Q: The target is a CCA-adding enzyme C-terminal domain-containing protein from the Rhizobium/Agrobacterium group.

Target sequence: MPKDAERLAALAARLRLSKAETRFLDHFARAPKPAESIKDAVFDRDLYRYGTEGIIAVLKLELASARTRAEDDSGAMARTARLSALLKRAEAFVKPQFPLSGADVLAAGVEPGPRVGKVLKTIEDEWVAASFAADRAKLIARIKDLSGT

Starting antibody Fv, numbered sequentially along each chain: VH: DVQLQESGPSLVKPSQTLSLTCSVTGDSVDKGYWSWIRKFPGNRLEYMGYVYKGGKTYYNPSLKSRISITRDTSKNQYYLDLNSVTTEDTATYYCANDDGEYWGQGTLVTVSA VL: DIVLTQSPATLSVTPGNSVSLSCRASQSIGGFLHWYQQKSHESPRLLIKYTRSLVSGIPSRFSGSGSGTDFTLSINSVETEDFGMYFCQQDKSLPYTFGGGTKLEIK

The predicted pose of the binder on its target:
């Protein structure tokens, strides 16, 4: 099945799909296919960014394909085990809550206006890249340093 | 995910108006800031201005009386008009989102008699 | 207008070596400095925003540092695909401005 979001959106409209069905097809079309050797931290970042539904669907399709081949190839059995582990991780994923809002950016010295949202997005991206480890105080300190007050 | 593409003439005569269109997919021109930037021969980049939600604009003072940036939210496009061009306006013109993460491919516009 | 002065204008390097590119602002811009790469016949590509925030998909050999008026883009172990133009850009104050660029070329 093609993962072209535009073609899937057109199909959803033509088939009169529900909101939930349309959202699912969109998530599936946009979901990255995890590399076999993906590290858990990188995988969790993808789950945060793209959501779990699409990635779970991709993994289920990859797992079904890998199981068909595992009967003939020990390498395919190892792939099946890895895909199953990633699927379990995705199904258990609890999305971390980003601890800041626009009010925090304003309070840290960034002028009101469009910059607030741009800074907030950048700080969230940094927090995600650090595997959600930075606490609220560290993130606020970053904004204060950025603003150069 | 977001794509921008410039379109318009590649040749404009002096004193005419240079008019370009930026077509946007994957995001709405009614949200955020949408910019025009140009690159002169010799690698000098100039920020020309933006259009923002509600149709609000900013224009670089170096261009103030000659530039107009507008949008059509129904077509998801925004536009550059640069009046009274001279050969000094020969440049590659880019549209970009305000973050600078997404740029069009650029279009070379030559101003020549 | 805030003037961004990039140096050197041209930097020749053997692949595998590391380089640093300088951008100096005519007045303090806090951390509101961004770095772009531009190769021949391509659009500018954002590498780093807000001095040091690496853009998704950009290799980790790129890094940024500095604050206020003095900023540096560093490339650890330059690869052949890194050759091209590099521009800094500030968005602290309108009009936003770009540096004059540094050309990174093979030695």
């Amino acid at each position: 099945m093609p993962k072209d979001a535009e073609r899937l959106a057109a199909l959803a409209a033509r088939l009169r799909l529900s909101k939930a069905e349309t959202r699912f097809l969109d998530h599936f079309a946009r979901a990255p296919k995890p590399a076999e050797s993906i590290k858990d931290a990188v995988f969790d970042r993808d789950l945060y960014r793209y959501g779990t539904e699409g990635i779970i669907a991709v993994l289920k399709l990859e797992l079904a394909s890998a199981r068909t081949r595992a009967e003939d190839d020990s390498g395919a059995m190892a792939r099946t085990a890895r895909l199953s582990a990633l699927l379990k991780r995705a199904e258990a994923f609890v999305k971390p809550q980003f601890p800041l809002s626009g009010a925090d950016v304003l309070a840290a010295g960034v002028e009101p206006g469009p910059r607030v949202g741009k800074v907030l997005k950048t700080i969230e991206d940094e927090w995600v890249a650090a595997s959600f480890a930075a606490d609220r105080a560290k993130l606020i300190a970053r904004i204060k340093d950025l603003s150069g007050t | 995910d977001v794509q921008l593409q410039e379109s318009g003439p590649s040749l404009v005569k002096p004193s005419q108006t240079l008019s370009l269109t930026c077509s946007v997919t994957g995001d709405s021109v009614d949200k955020g800031y949408w910019s025009w930037i140009r690159k002169f021969p010799g690698n000098r980049l100039e920020y020309m201005g933006y259009v923002y939600k509600g149709g609000k604009t900013y224009y670089n003072p170096s261009l103030k009386s000659r530039i107009s940036i507008t949008r059509d939210t129904s077509k998801n496009q925004y536009y550059l008009d640069l009046n009274s061009v001279t050969t000094e306006d020969t440049a590659t013109y880019y549209c970009a989102n305000d973050d600078g993460e997404y740029w069009g491919q650029g279009t070379l516009v030559t101003v020549s008699a | 207008d805030i003037v961004l002065t990039q140096s050197p204008a041209t930097l020749s390097v053997t692949p595998g070596n590391s380089v640093s590119l300088s951008c100096r602002a005519s007045q303090s811009i806090g951390g509101f400095l961004h770095w772009y790469q531009q190769k021949s016949h391509e659009s500018p590509r954002l590498l780093i925003k807000y001095t040091r925030s690496l853009v998704s998909g950009i290799p980790s050999r790129f890094s940024g540092s500095g604050s206020g008026t003095d900023f540096t883009l560093s490339i650890n172990s330059v690869e052949t695909e890194d050759f091209g133009m590099y521009f800094c850009q500030q968005d602290k104050s309108l009009p936003y401005t770009f540096g004059g660029g540094t050309k990174l070329e093979i030695k």

A: Every structure and outcome here is computed, and none has been measured.

Q: The first trial is light Y50K. This CDR-L2 tyrosine lies against target Val119, Thr122 and Leu146, with a backbone hydrogen bond to Arg142. What happens?

A: The variant ranks lower than the starting design, which remains the incumbent. No reliable binding mode emerges, possibly because a charge suits this largely nonpolar patch poorly.

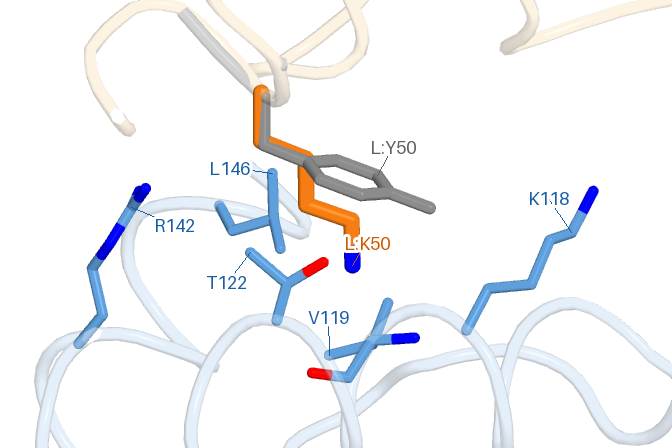
Light Y50K overlaid on the earlier pose near target Val119, Thr122 and Leu146, with the old side chain gray, the new one orange and target residues blue. These views use one predicted model apiece and draw its polar contacts as dashes; a bond that most other predictions lack is treated as absent in the text.

Q: Light Ser53, in CDR-L2, hydrogen-bonds to target Glu126. How does S53L fare?

A: It is predicted to destabilize the complex and is dropped. The pose becomes uncertain, but leucine has no hydroxyl to offer the carboxylate, a likely cost.

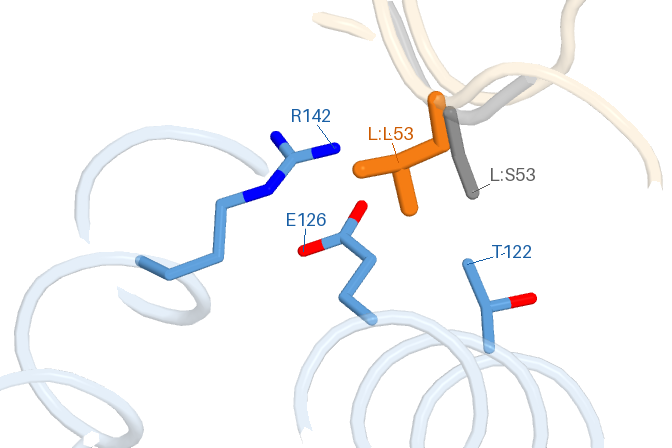
Light S53L overlaid on the earlier pose near target Glu126.

Q: Light Gly30, in CDR-L1, only grazes target Leu146 and Gly148. What about G30N?

A: The ranking is about level, so the incumbent stays. Asparagine meets target Ser147 and hydrogen-bonds to its backbone, while light Lys49 gains a hydrogen bond to target Thr122. These additions bring no evident benefit.

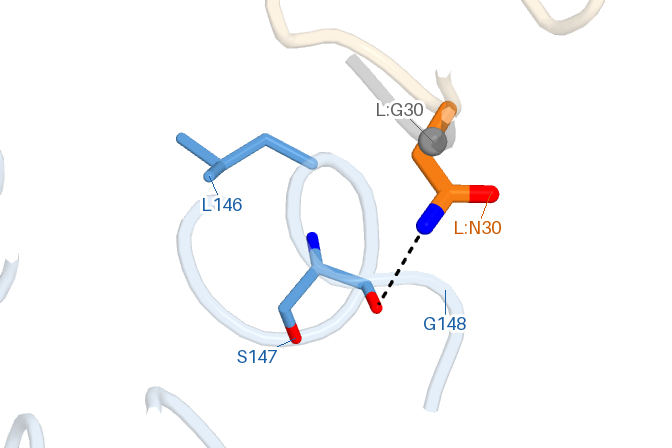
Light G30N beside target Leu146, Ser147 and Gly148.

Q: Light Phe32, also in CDR-L1, rests against target Arg115, Leu146 and Ser147. What does F32Y do?

A: This substitution is predicted to stabilize the complex and gives a new incumbent. Tyrosine keeps the same neighbors, so the contacts do not explain the gain. Its hydroxyl may suit the partly polar surroundings.

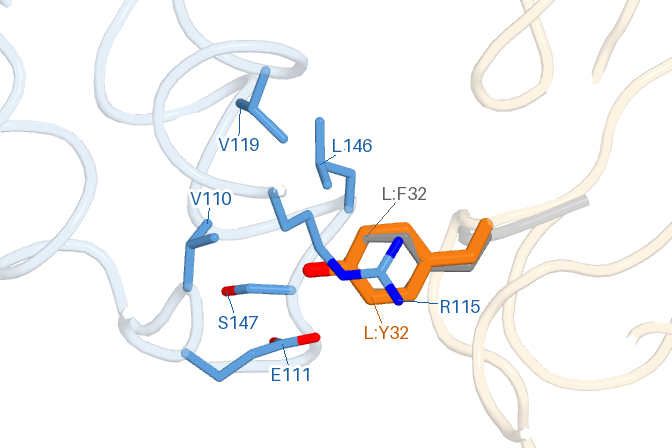
Light F32Y among target Arg115, Leu146 and Ser147.

Q: The next trial combines heavy Y33L, light G30D and light R52I. Heavy Tyr33 touches target Pro114, light Gly30 brushes Leu146, and light Arg52 lies against the similarly charged Arg142. What follows?

A: The combination ranks far lower and is discarded. It has no dependable pose, and no single substitution can be blamed.

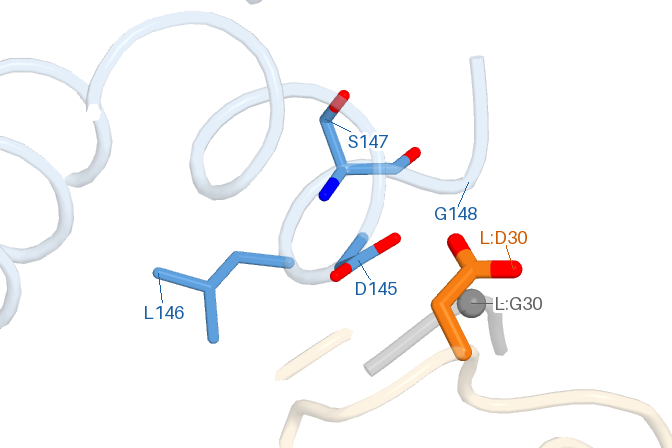
Light G30D near target Leu146, Ser147 and Gly148.

Q: What about heavy Y33L and W34A with light Y32F? In CDR-H1, Tyr33 touches target Pro114 and Trp34 has no consistent target contact. Light Tyr32 meets target Arg115, Leu146 and Ser147.

A: The ranking hardly moves, and the incumbent stands. Heavy Leu33 and light Phe32 keep their predecessors' partners. Heavy Tyr52 now reaches target Pro114, light Tyr50 reaches Lys118, and light Lys49 hydrogen-bonds to Thr122, but light Asp91 loses its salt bridge to Arg115. Gains and losses may cancel.

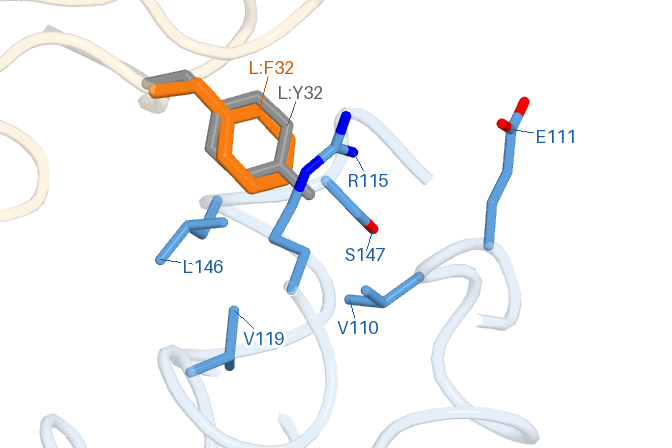
Light Y32F beside target Arg115, Leu146 and Ser147.

Q: Light Arg52, in CDR-L2, puts its positive charge next to target Arg142. How does R52W do alone?

A: It is predicted to destabilize the complex severely and is set aside. With no trustworthy pose, the cause is unclear. Removing the repulsion is evidently not enough, and the bulky ring may not fit among these neighbors.

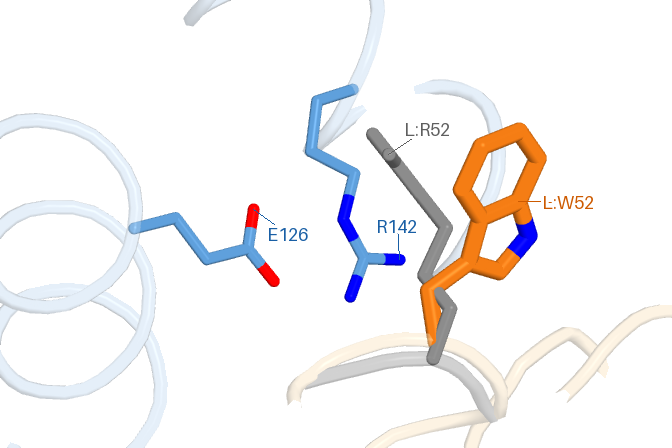
Light R52W overlaid on the earlier pose near target Glu126 and Arg142.

Q: In the incumbent, light Tyr50 contacts target Val119 and Thr122 and keeps its backbone hydrogen bond to Arg142. What does Y50E give?

A: A far lower rank, so tyrosine stays. The model settles on no binding mode. Both charges have now fared poorly here, suggesting that the patch favors a hydrophobic partner.

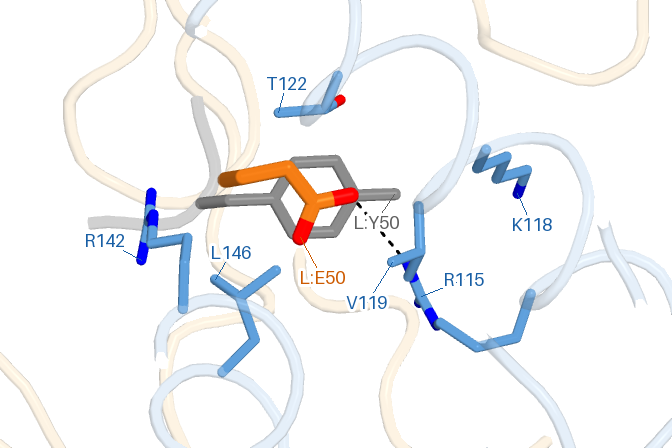
Light Y50E near target Val119, Thr122, Arg142 and Leu146.

Q: Light Gly31, in CDR-L1, forms a backbone-to-backbone hydrogen bond with target Leu146. And G31D?

A: The variant ranks far lower and is not kept. Its placement is uncertain, but such a close backbone approach may leave no room for a charged side chain.

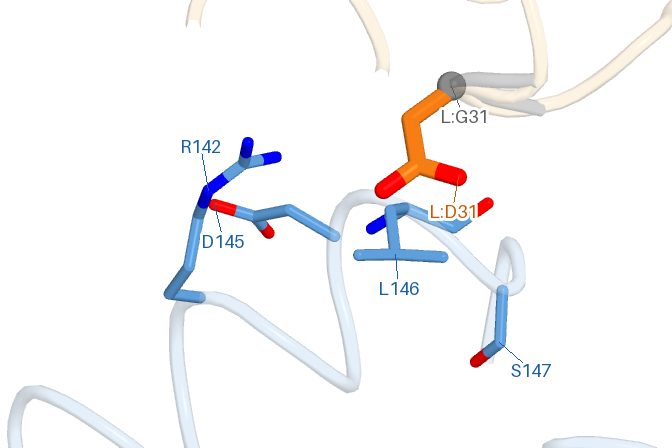
Light G31D overlaid on the earlier pose near target Asp145 and Leu146.

Q: Light Gly30 still only skims target Leu146. What comes of G30M?

A: It ranks lower, leaving glycine in place. Methionine lies against target Ser147, and light Tyr50 picks up Lys118. These contacts do not account for the decline, though neither methionine nor asparagine improves on glycine.

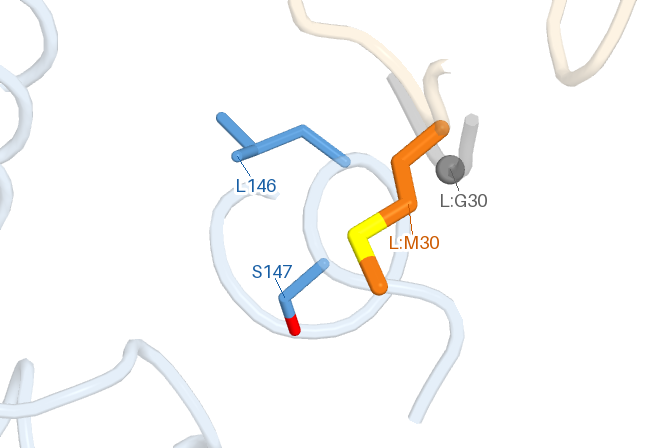
Light G30M beside target Leu146 and Ser147.

Q: Light Asp91, in CDR-L3, holds target Arg115 through a salt bridge and a backbone hydrogen bond. How does D91Y fare?

A: Strong destabilization is predicted, and the substitution is rejected. The backbone bond survives, but the salt bridge goes, as do the links from heavy Asp98 to target Lys118 and light Ser53 to target Glu126. The acid probably helps position the antibody on this basic stretch.

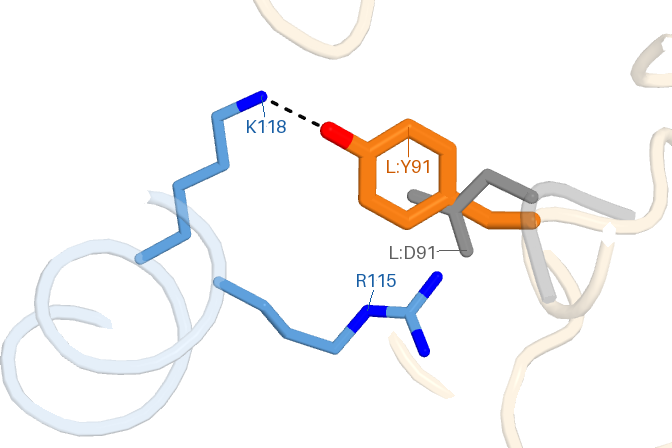
Light D91Y near target Arg115 and Lys118.

Q: Light Tyr32 sits against target Arg115, Leu146 and Ser147. What about Y32L?

A: The incumbent stays, as this variant ranks far lower. No credible pose is found. Phenylalanine and tyrosine both fit here, so a broad aromatic face likely matters.

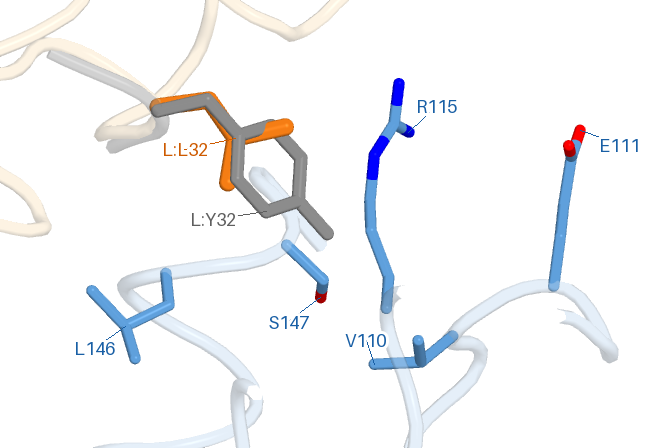
Light Y32L near target Arg115, Leu146 and Ser147.

Q: Now take heavy Y33A, heavy D98V and light R52H. Heavy Tyr33 touches target Pro114, heavy Asp98 forms a salt bridge with Lys118, and light Arg52 adjoins Arg142. What is the result?

A: Together they are predicted to destabilize the complex greatly, and none is retained. The pose is unresolved, and their separate effects cannot be untangled.

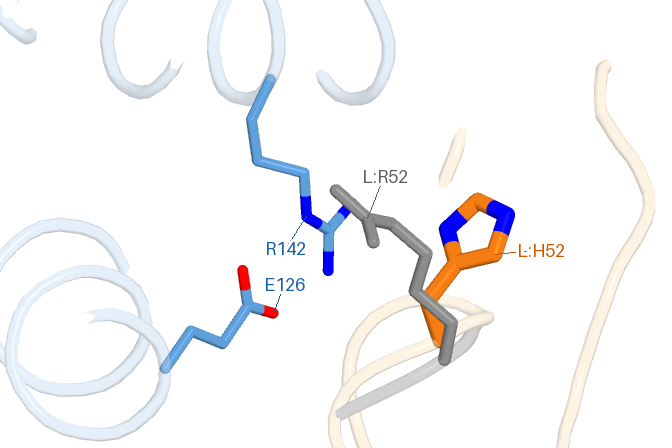
Light R52H overlaid on the earlier pose near target Glu126 and Arg142.

Q: Another trial joins light Y50L, R52W and S56W, all in CDR-L2. Tyr50 contacts target Val119, Thr122 and Arg142, Arg52 adjoins Arg142, and Ser56 has no lasting target contact. How does it rank?

A: Higher, and it becomes the incumbent. The pose shifts. Light Leu50 covers target Val119, Thr122 and Leu146 and keeps the backbone bond to Arg142. Light Trp52 lies against target Glu126 and Arg142, while light Trp56 reaches the target's Arg49 and Tyr50, hydrogen-bonding to the latter. Light Asp91 moves its salt bridge from target Arg115 to Lys118, and heavy Asp98 loses its own.

Since R52W alone ranks far lower, its effect seems to depend on its companions, perhaps through the shifted pose. No one substitution can take the credit.

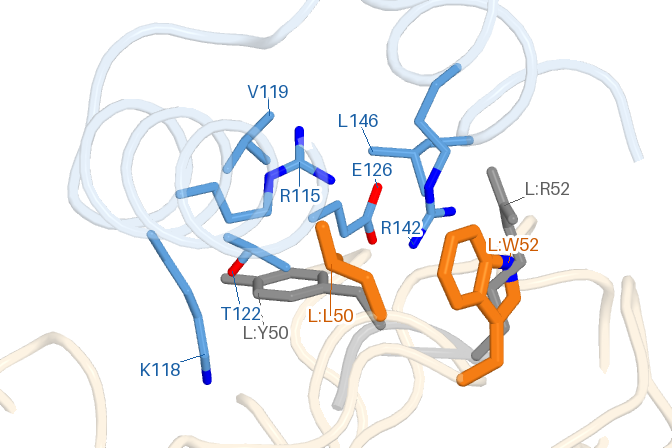
Light Y50L and R52W beside target Val119, Thr122, Glu126, Arg142 and Leu146.

Q: Heavy Asp98, in CDR-H3, now makes only glancing contact with target Pro114 and Lys118. What does D98F do?

A: It is predicted to stabilize the complex and is carried forward. Phenylalanine nestles against target Pro114, Arg115 and Lys118, and light His34 gains a hydrogen bond to Lys118. With the salt bridge already gone, the acid probably contributes little, whereas a ring can cover the proline and the nonpolar stems of the basic residues.

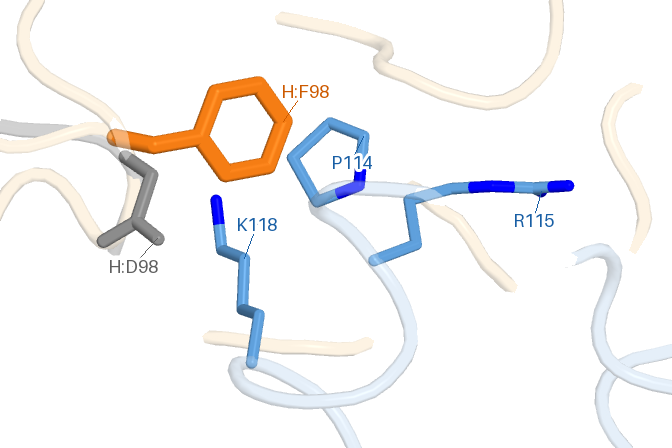
Heavy D98F against target Pro114, Arg115 and Lys118.

Q: Which design is best overall?

A: That incumbent, with light F32Y, Y50L, R52W and S56W plus heavy D98F. It ranks far higher than the start, and its interface is predicted with confidence.

Final sequence: VH: DVQLQESGPSLVKPSQTLSLTCSVTGDSVDKGYWSWIRKFPGNRLEYMGYVYKGGKTYYNPSLKSRISITRDTSKNQYYLDLNSVTTEDTATYYCANFDGEYWGQGTLVTVSA VL: DIVLTQSPATLSVTPGNSVSLSCRASQSIGGYLHWYQQKSHESPRLLIKLTWSLVWGIPSRFSGSGSGTDFTLSINSVETEDFGMYFCQQDKSLPYTFGGGTKLEIK

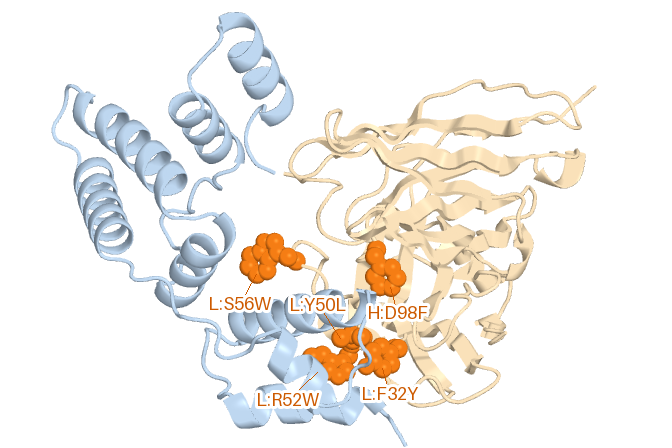
The final complex, with the target pale blue, the binder pale orange and side chains that differ from the start as orange spheres.

Q: What does this target want from a binder?

A: The predictions favor aromatic rings around target Pro114, Arg115 and Lys118, supplied by heavy Phe98 and light Tyr32, with an acid at light 91 to pair with a basic residue. They favor a hydrophobic side chain at light 50 over target Val119, Thr122 and Leu146, glycine at light 31 for the backbone approach, and a small hydrogen-bond donor at light 53 for target Glu126. Tryptophans at light 52 and 56 extend the interface, but are supported only as a set with light Leu50.

On the light chain, the predictions argue against charge at 50 or 31, leucine at 32 or 53, methionine at 30, losing the acid at 91, and tryptophan at 52 on its own.